The target was a phage gp6-like head-tail connector protein from Acinetobacter. Its site was a largely helical surface with adjoining loops, mixing polar and hydrophobic side chains, and the binder was a nanobody.

Target sequence: MSQFLTLEQVKLNLKVDHDEEDDLILSLIRAAFDAFEQETNRKLYEVGAVIPEDVLNGMIVTDSIIQGAHMLIGHWYKNRESVGTGTELPMATAWLWKKHRWVNT

Starting nanobody: QLQLVESGGGLVQAGGSLRLSCTASGSFDYMGWFRQGPGKEREFVASISWSLGNTYYVDSVKGRFTISRDNAKNTLYLQMNSLKSEDTAVYYCAADVYRRGRWSYHWGKGTRVTVSS

The two are predicted to dock like this:
Amino acid sequence: MSQFLTLEQVKLNLKVDHDEEDDLILSLIRAAFDAFEQETNRKLYEVGAVIPEDVLNGMIVTDSIIQGAHMLIGHWYKNRESVGTGTELPMATAWLWKKHRWVNT
Amino acid sequence: QLQLVESGGGLVQAGGSLRLSCTASGSFDYMGWFRQGPGKEREFVASISWSLGNTYYVDSVKGRFTISRDNAKNTLYLQMNSLKSEDTAVYYCAADVYRRGRWSYHWGKGTRVTVSS
Repeated sequence: MSQFLTLEQVKLNLKVDHDEEDDLILSLIRAAFDAFEQETNRKLYEVGAVIPEDVLNGMIVTDSIIQGAHMLIGHWYKNRESVGTGTELPMATAWLWKKHRWVNT
Repeated sequence: QLQLVESGGGLVQAGGSLRLSCTASGSFDYMGWFRQGPGKEREFVASISWSLGNTYYVDSVKGRFTISRDNAKNTLYLQMNSLKSEDTAVYYCAADVYRRGRWSYHWGKGTRVTVSS
């Protein structure tokens, strides 16, 4: 399920030591990487994947993407009502991700 | 109105240490440090979630820099060890406030760190 982050990695970062919210956290992981692709106009691939030649905006996941995702997931975990709203990102996430933006023109 | 006051910058030899401080007047969700080196864009260095205490670092500073907080003083710290010349920059304290579905970004005026070789 989590191509870029595991449930366990996220639970460790959130300091969650129970399984009662696993489905919620998994949905937040998916939403965070969807938000990355929306904000950057990128198609994200795992380390070691081969990007198809016809996917011009493909890229391999980096640590800056992962760190930005952790901050966004942490925000949503604290404020559970607004997953995937498309509003402004946390400052650190926005700055970590902006260098990956793909401009189609 | 959230206000951020940095201190602790200075001149230090490579391999040395500095500790930056930033005191905030108000409430926020995240605080962090950014830096801007000569001729470069401002970049993320480290941040901390105020409520949870989770810390985040850019790769180039992991193991050398430690971000921390003092809740009673509403103060953010950055302990910078094993400093390198590429760490030379103006360091900015920053805070994020999330309200009504929007982030509000707040910046300090910055404190200069110069690392001499």

Numbering runs sequentially along each chain, with no antibody scheme. All structures and outcomes came from comparing computational predictions, and none was measured.

In the starting design, the first reference, binder F34, A94, D96, Y105 and W107 gathered around target M91. Binder Y98 and W103 lay against target H75, with W103 also covering the target's E88–P90 loop. Binder N54 and Y56 met target N13, while binder D29 and S51 engaged target K78.

Y56->M/Y105->M was predicted to impair binding. The tyrosines had hydrogen-bonded to target N13 and the backbone of target L89, respectively, and methionine lacks their hydroxyl and ring. The variant could not be placed reliably, leaving its contacts unknown.

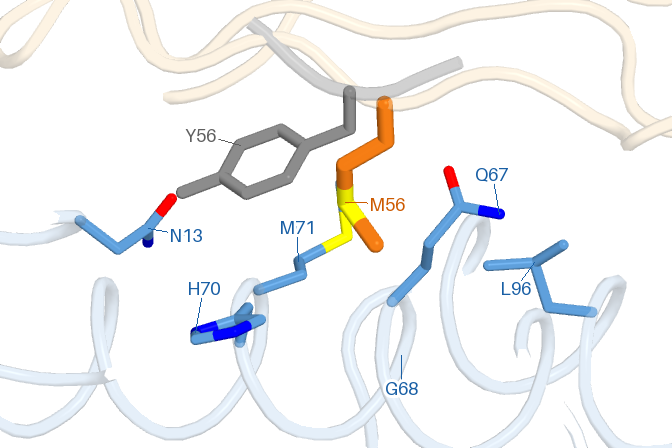
The Y56->M swap, with the old side chain in gray, the new one in orange and target residues, including N13, H70 and M71, in blue. Dashes in these pictures mark polar contacts in a single prediction; the description keeps to bonds found in a majority of the models.

Y105->Q scored about level with the reference. Glutamine still touched target M91 but gave up the packing against target P90 and the bond to the target L89 backbone. Those losses carried no evident cost in this background, and the reference stayed unchanged.

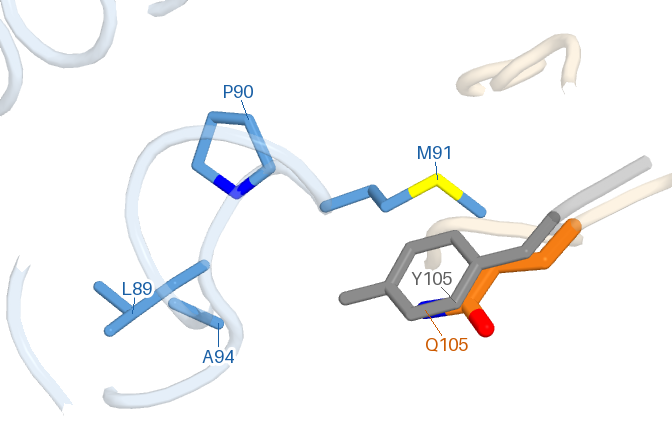
Y105->Q beside target L89, P90 and M91.

Y30->F/Y98->W was a far better predicted binder and became the reference. Position 30 exchanged a hydrogen bond to the target M71 backbone for packing against target M71 and P90. W98 kept target H75 and reached target E88 instead of N79. The backbone of binder W103 also gained a bond to target E88, while binder D29 lost its salt bridge to target K78. Broader aromatic packing may explain the gain, but neither swap was tested alone.

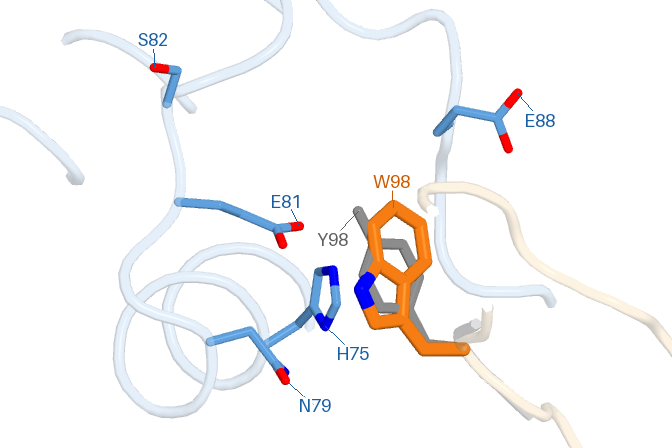
Y98->W near target H75, N79 and E88.

W103->Q was computed to be strongly unfavorable. Tryptophan had spanned target H75, E88, L89 and P90, whereas glutamine packed only against E88 and bonded to the L89 backbone. A small polar side chain apparently could not replace the broad indole across this loop.

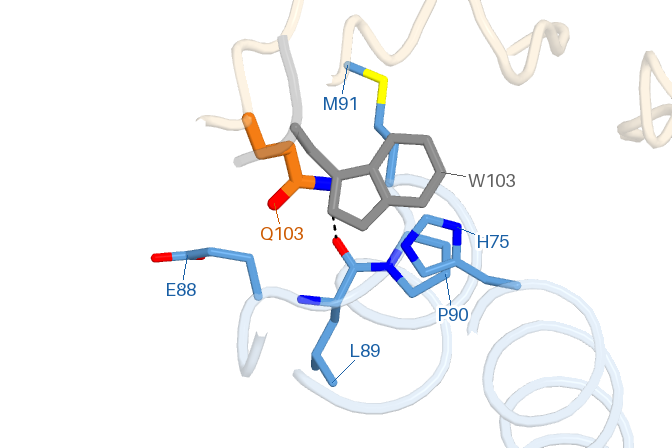
W103->Q with target H75, E88, L89 and P90.

For Y56->I, the predicted effect was negative. Isoleucine retained contact with target Q67 and M71 but lost target H70 and the hydrogen bond to target N13. Hydrophobic bulk alone seemed insufficient here.

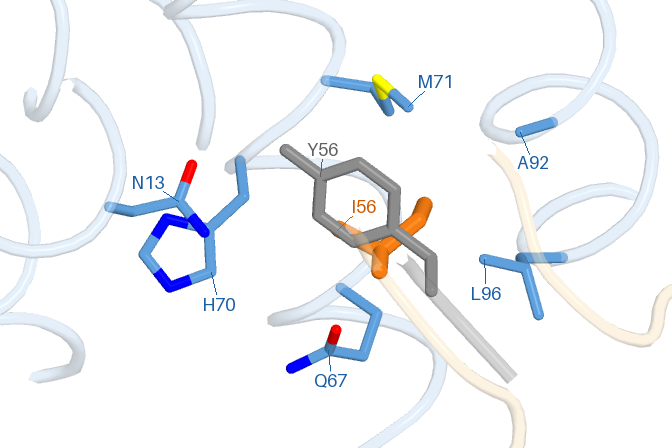
Y56->I among target N13, Q67, H70 and M71.

N54->H/W98->K scored far below the reference. Binder N54 had hydrogen-bonded to both backbone and side chain of target N13, and W98 had rested against target H75 and E88. No dependable model of the new complex emerged, so what either swap did remained unclear.

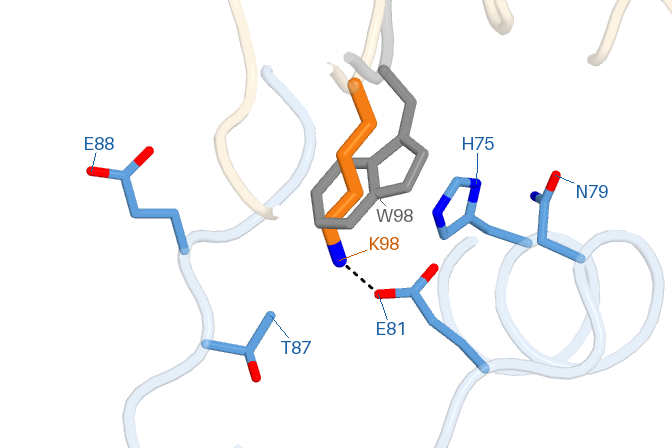
W98->K near target H75, N79 and E88.

N54->S/D96->F was predicted to impair binding severely. Serine shortened the side chain facing target N13, and phenylalanine replaced an aspartate that had bonded to the target M91 backbone. Losing these polar anchors was a plausible cause, though the variant's placement was too uncertain to confirm it.

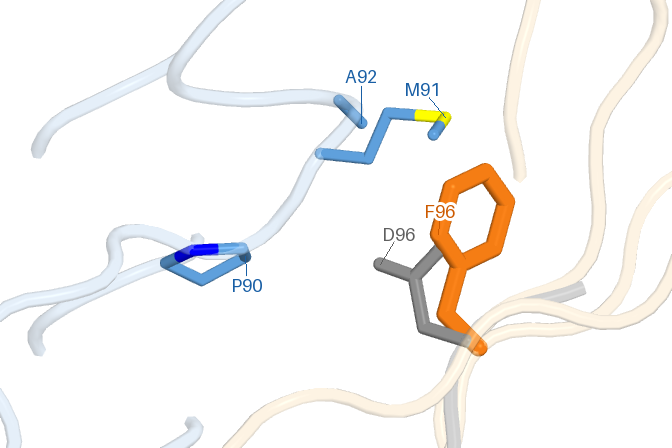
D96->F beside target P90, M91 and A92.

S49->D was computed to be favorable and was carried into the reference. Serine had made no consistent contact, whereas aspartate formed a salt bridge with target K78. Packing against that lysine also passed from binder S51 to L52. The gain probably came from giving the lysine an acidic partner, which it had lacked since binder D29 disengaged.

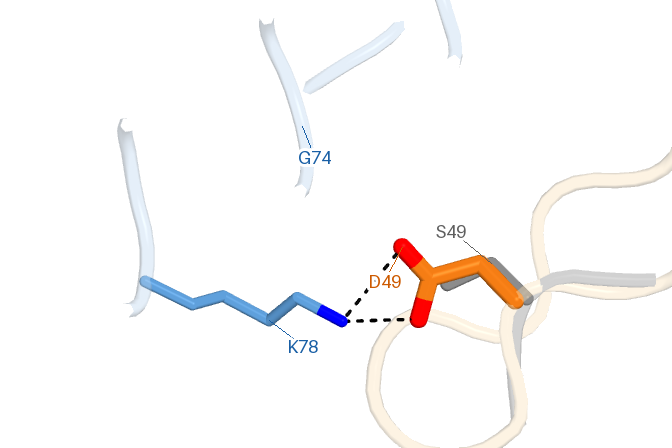
S49->D with target G74 and K78.

Y105->I gave a much poorer predicted binder. Tyrosine now lay against target P90, M91 and W95 and bonded to the target L89 backbone, but isoleucine kept only M91. Binder A94 and W107 also lost that methionine. Since glutamine had been tolerated earlier, this wider loosening or the changed background may have mattered more than the hydrogen bond.

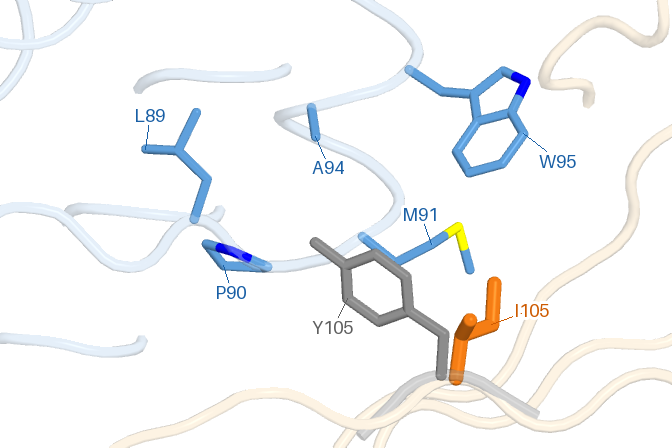
Y105->I among target L89, P90, M91 and W95.

A94->I/Y105->W scored below the reference. Binder position 94 still touched target M91. Tryptophan preserved the tyrosine's packing and added the target's own A94, but lost the bond to the target L89 backbone. That loss or crowding near the methionine could have outweighed the added surface.

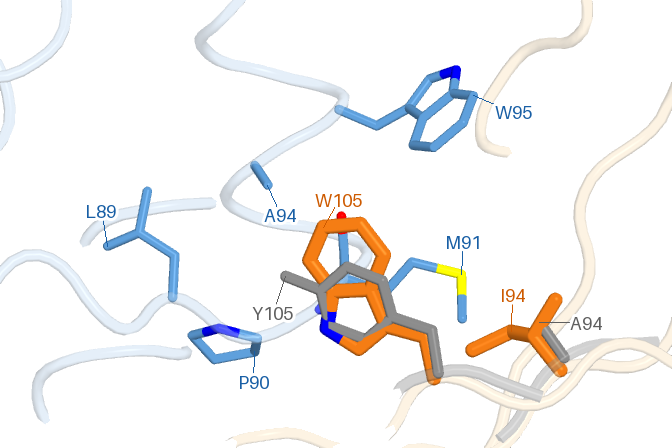
A94->I/Y105->W around target P90, M91, A94 and W95.

The predicted effect of W98->Y/Y105->D was strongly negative. Position 98 kept target H75 but lost target S82 and E88, while position 105 retained only target M91. Both swaps reduced packing, and aspartate put a charge beside a hydrophobic patch, so either could have contributed.

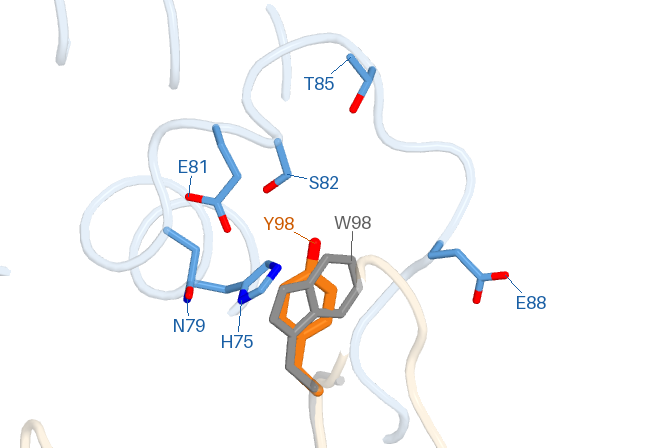
W98->Y near target H75, S82 and E88.

A94->M/W98->Y fell far below the reference in the predictions. Methionine touched target M91 as alanine had, and tyrosine traded target S82 and E88 for N79. Binder Y56 also lost its bond to target N13, and binder D96 its packing against target M91. The smaller ring at 98 and the added bulk at 94 were both possible causes.

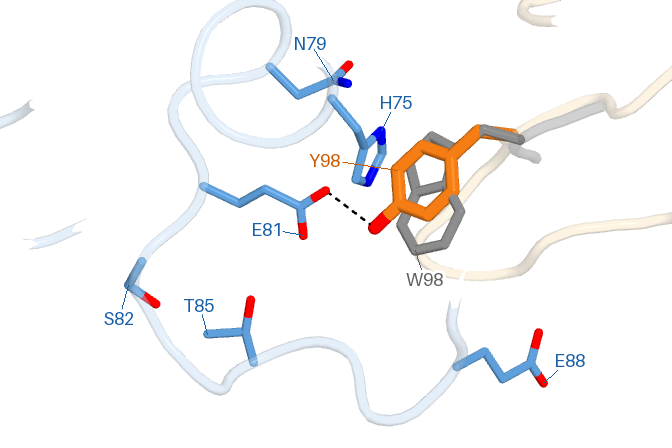
W98->Y with target H75, N79, S82 and E88.

H106->W left predicted binding essentially unchanged and was not kept. Both side chains merely grazed target M91, suggesting that this position was too peripheral for a larger ring to matter.

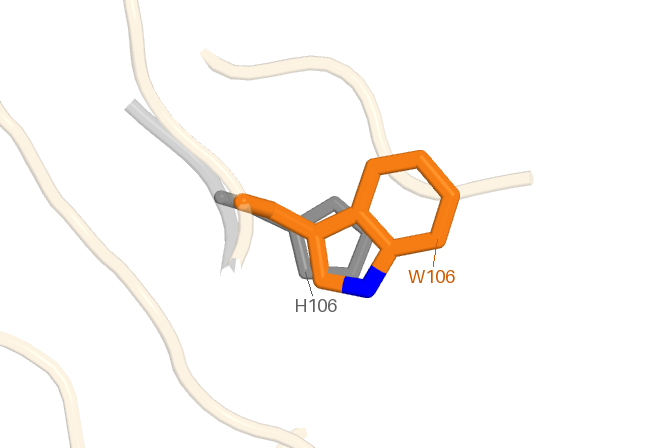
H106->W, with no target residue close enough to be drawn.

Y56->Q/D96->M was computed to be highly unfavorable. Glutamine touched target Q67 and M71 but lost target N13 and H70. Methionine stayed against target M91 without the aspartate's hydrogen bond to its backbone. Binder N54 also lost its bond to the target N13 backbone, so the remaining packing apparently could not make up for the missing polar contacts.

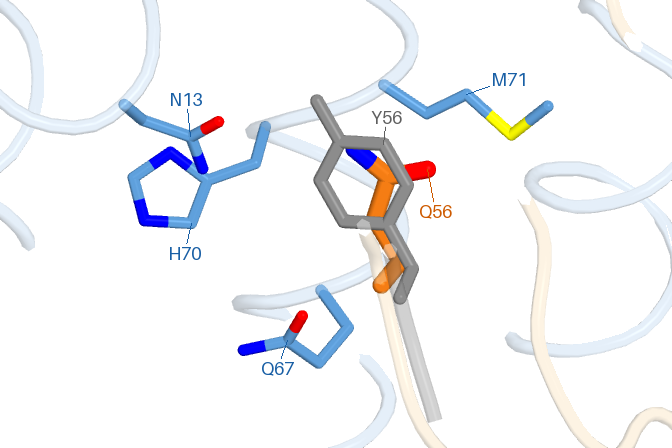
Y56->Q among target N13, Q67, H70 and M71.

F30->L/W103->F was a poorer predicted binder. Leucine lost target M71 and only brushed target P90. Phenylalanine at 103 covered the same target residues as tryptophan, but its hydrogen bond to target E88 came from its own backbone, replacing the bond from the indole. Reduced reach at either position may have been responsible.

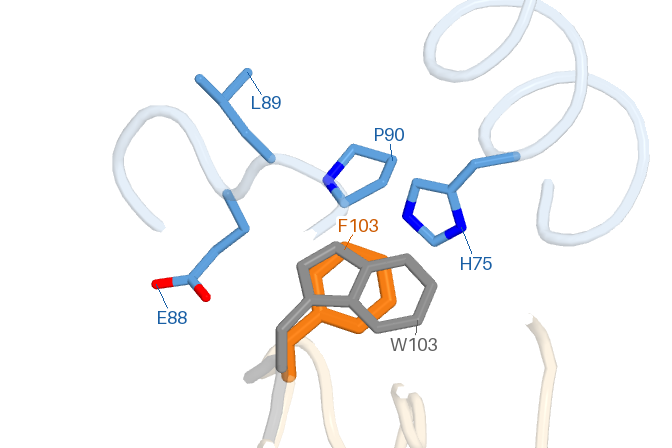
W103->F beside target H75, E88, L89 and P90.

Y56->R was predicted to impair binding greatly. Arginine hydrogen-bonded to target N13 and Q67 and still packed against target H70 and M71, so its contacts did not readily explain so large a drop. Packing against target N13 did disappear, as did the bond from binder N54 to that residue's backbone, hinting at a disturbed local fit.

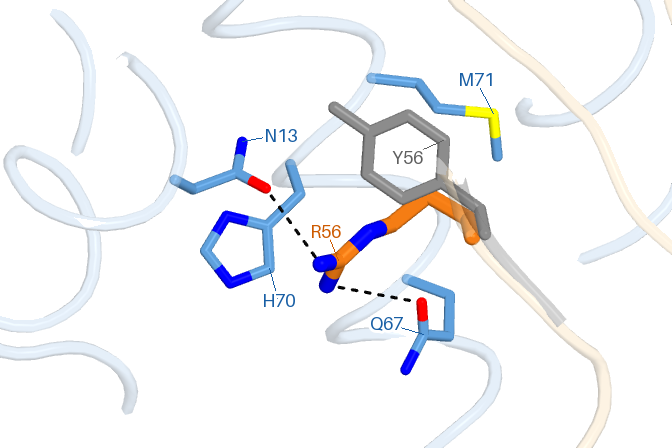
Y56->R with target N13, Q67, H70 and M71.

Y56->H/Y105->F scored far below the reference. Histidine retained only target M71 and phenylalanine only target M91, with the hydrogen bonds of both tyrosines gone. Binder F34 and A94 also lost target M91. Keeping rings at both positions was apparently not enough.

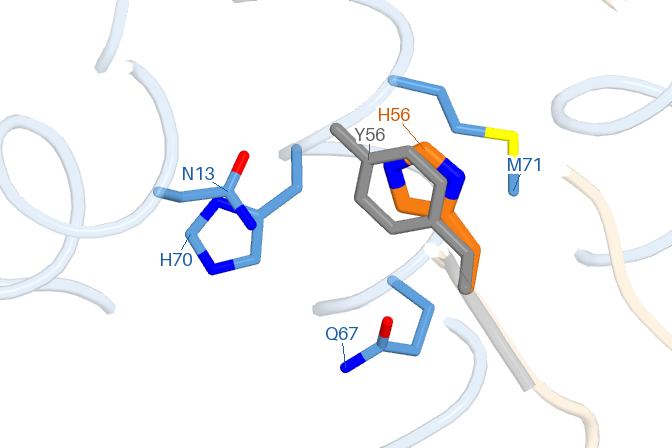
Y56->H near target N13, H70 and M71.

With Y105->L, the predicted effect was sharply negative. Leucine touched target M91 but lost target L89, P90 and W95, while binder F34, A94 and W107 all lost the methionine. As with isoleucine, a branched aliphatic side chain seemed to unsettle the surrounding cluster.

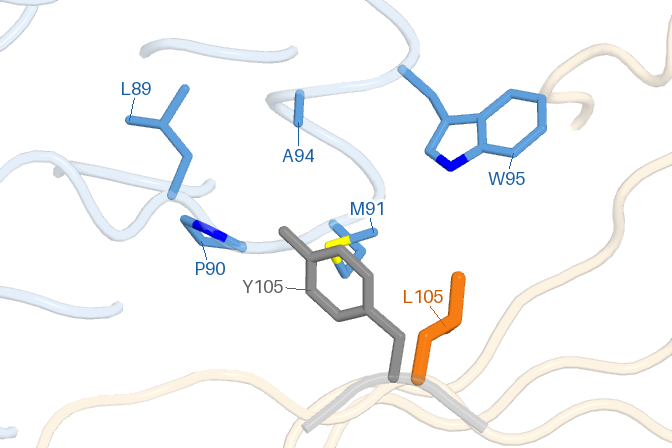
Y105->L among target L89, P90, M91 and W95.

D49->F/L52->R was computed to be roughly neutral, and the reference stood. Phenylalanine replaced the salt bridge with packing against target G74, H75 and K78. Position 52 left target K15 and K78 to bond with the target L14 backbone and lie against target Y77. These new contacts may have offset the losses, which included the bond from binder S51 to target K78.

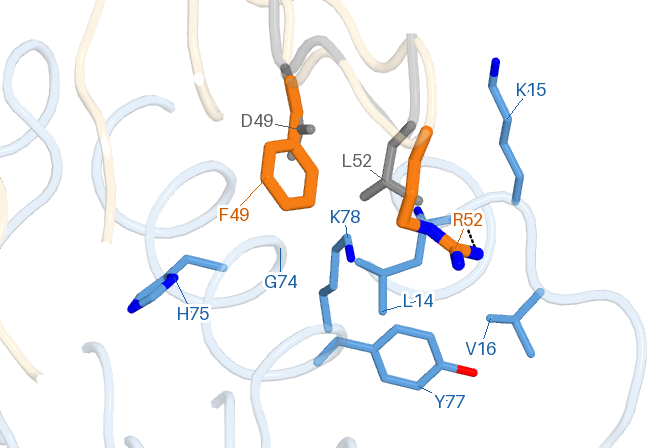
D49->F/L52->R with target L14, K15, G74, H75, Y77 and K78.

The best design overall carried Y30->F/S49->D/Y98->W. It was a far better predicted binder than the start, with an interface modelled at moderate confidence.

Final nanobody: QLQLVESGGGLVQAGGSLRLSCTASGSFDFMGWFRQGPGKEREFVASIDWSLGNTYYVDSVKGRFTISRDNAKNTLYLQMNSLKSEDTAVYYCAADVWRRGRWSYHWGKGTRVTVSS

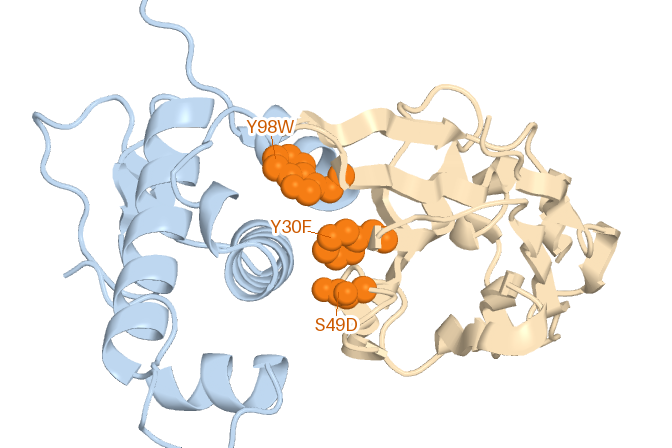
The whole final complex, with the target in pale blue, the binder in pale orange and the side chains that differ from the start as orange spheres.

The predictions favored broad aromatic cover over target H75 and the E88–P90 loop. This came from binder W103 and from F30 with W98, a pair whose benefit was seen only jointly. Beside target K78 they favored an acidic residue at binder position 49, although phenylalanine there did about as well when paired with R52. Around target N13, H70 and M71 they favored binder Y56, with both ring and hydroxyl, supported by N54. Around target M91 they favored binder Y105 among F34, W107, a small A94 and a hydrogen-bonding D96. The evidence for binder N54, A94 and D96 came only from combined swaps, and F34 and W107 were never varied.

The clearest swaps to avoid were glutamine at binder position 103, isoleucine or arginine at 56, and isoleucine or leucine at 105. Every variant that replaced Y56 scored lower, as did every one that replaced Y105 except glutamine in the starting background.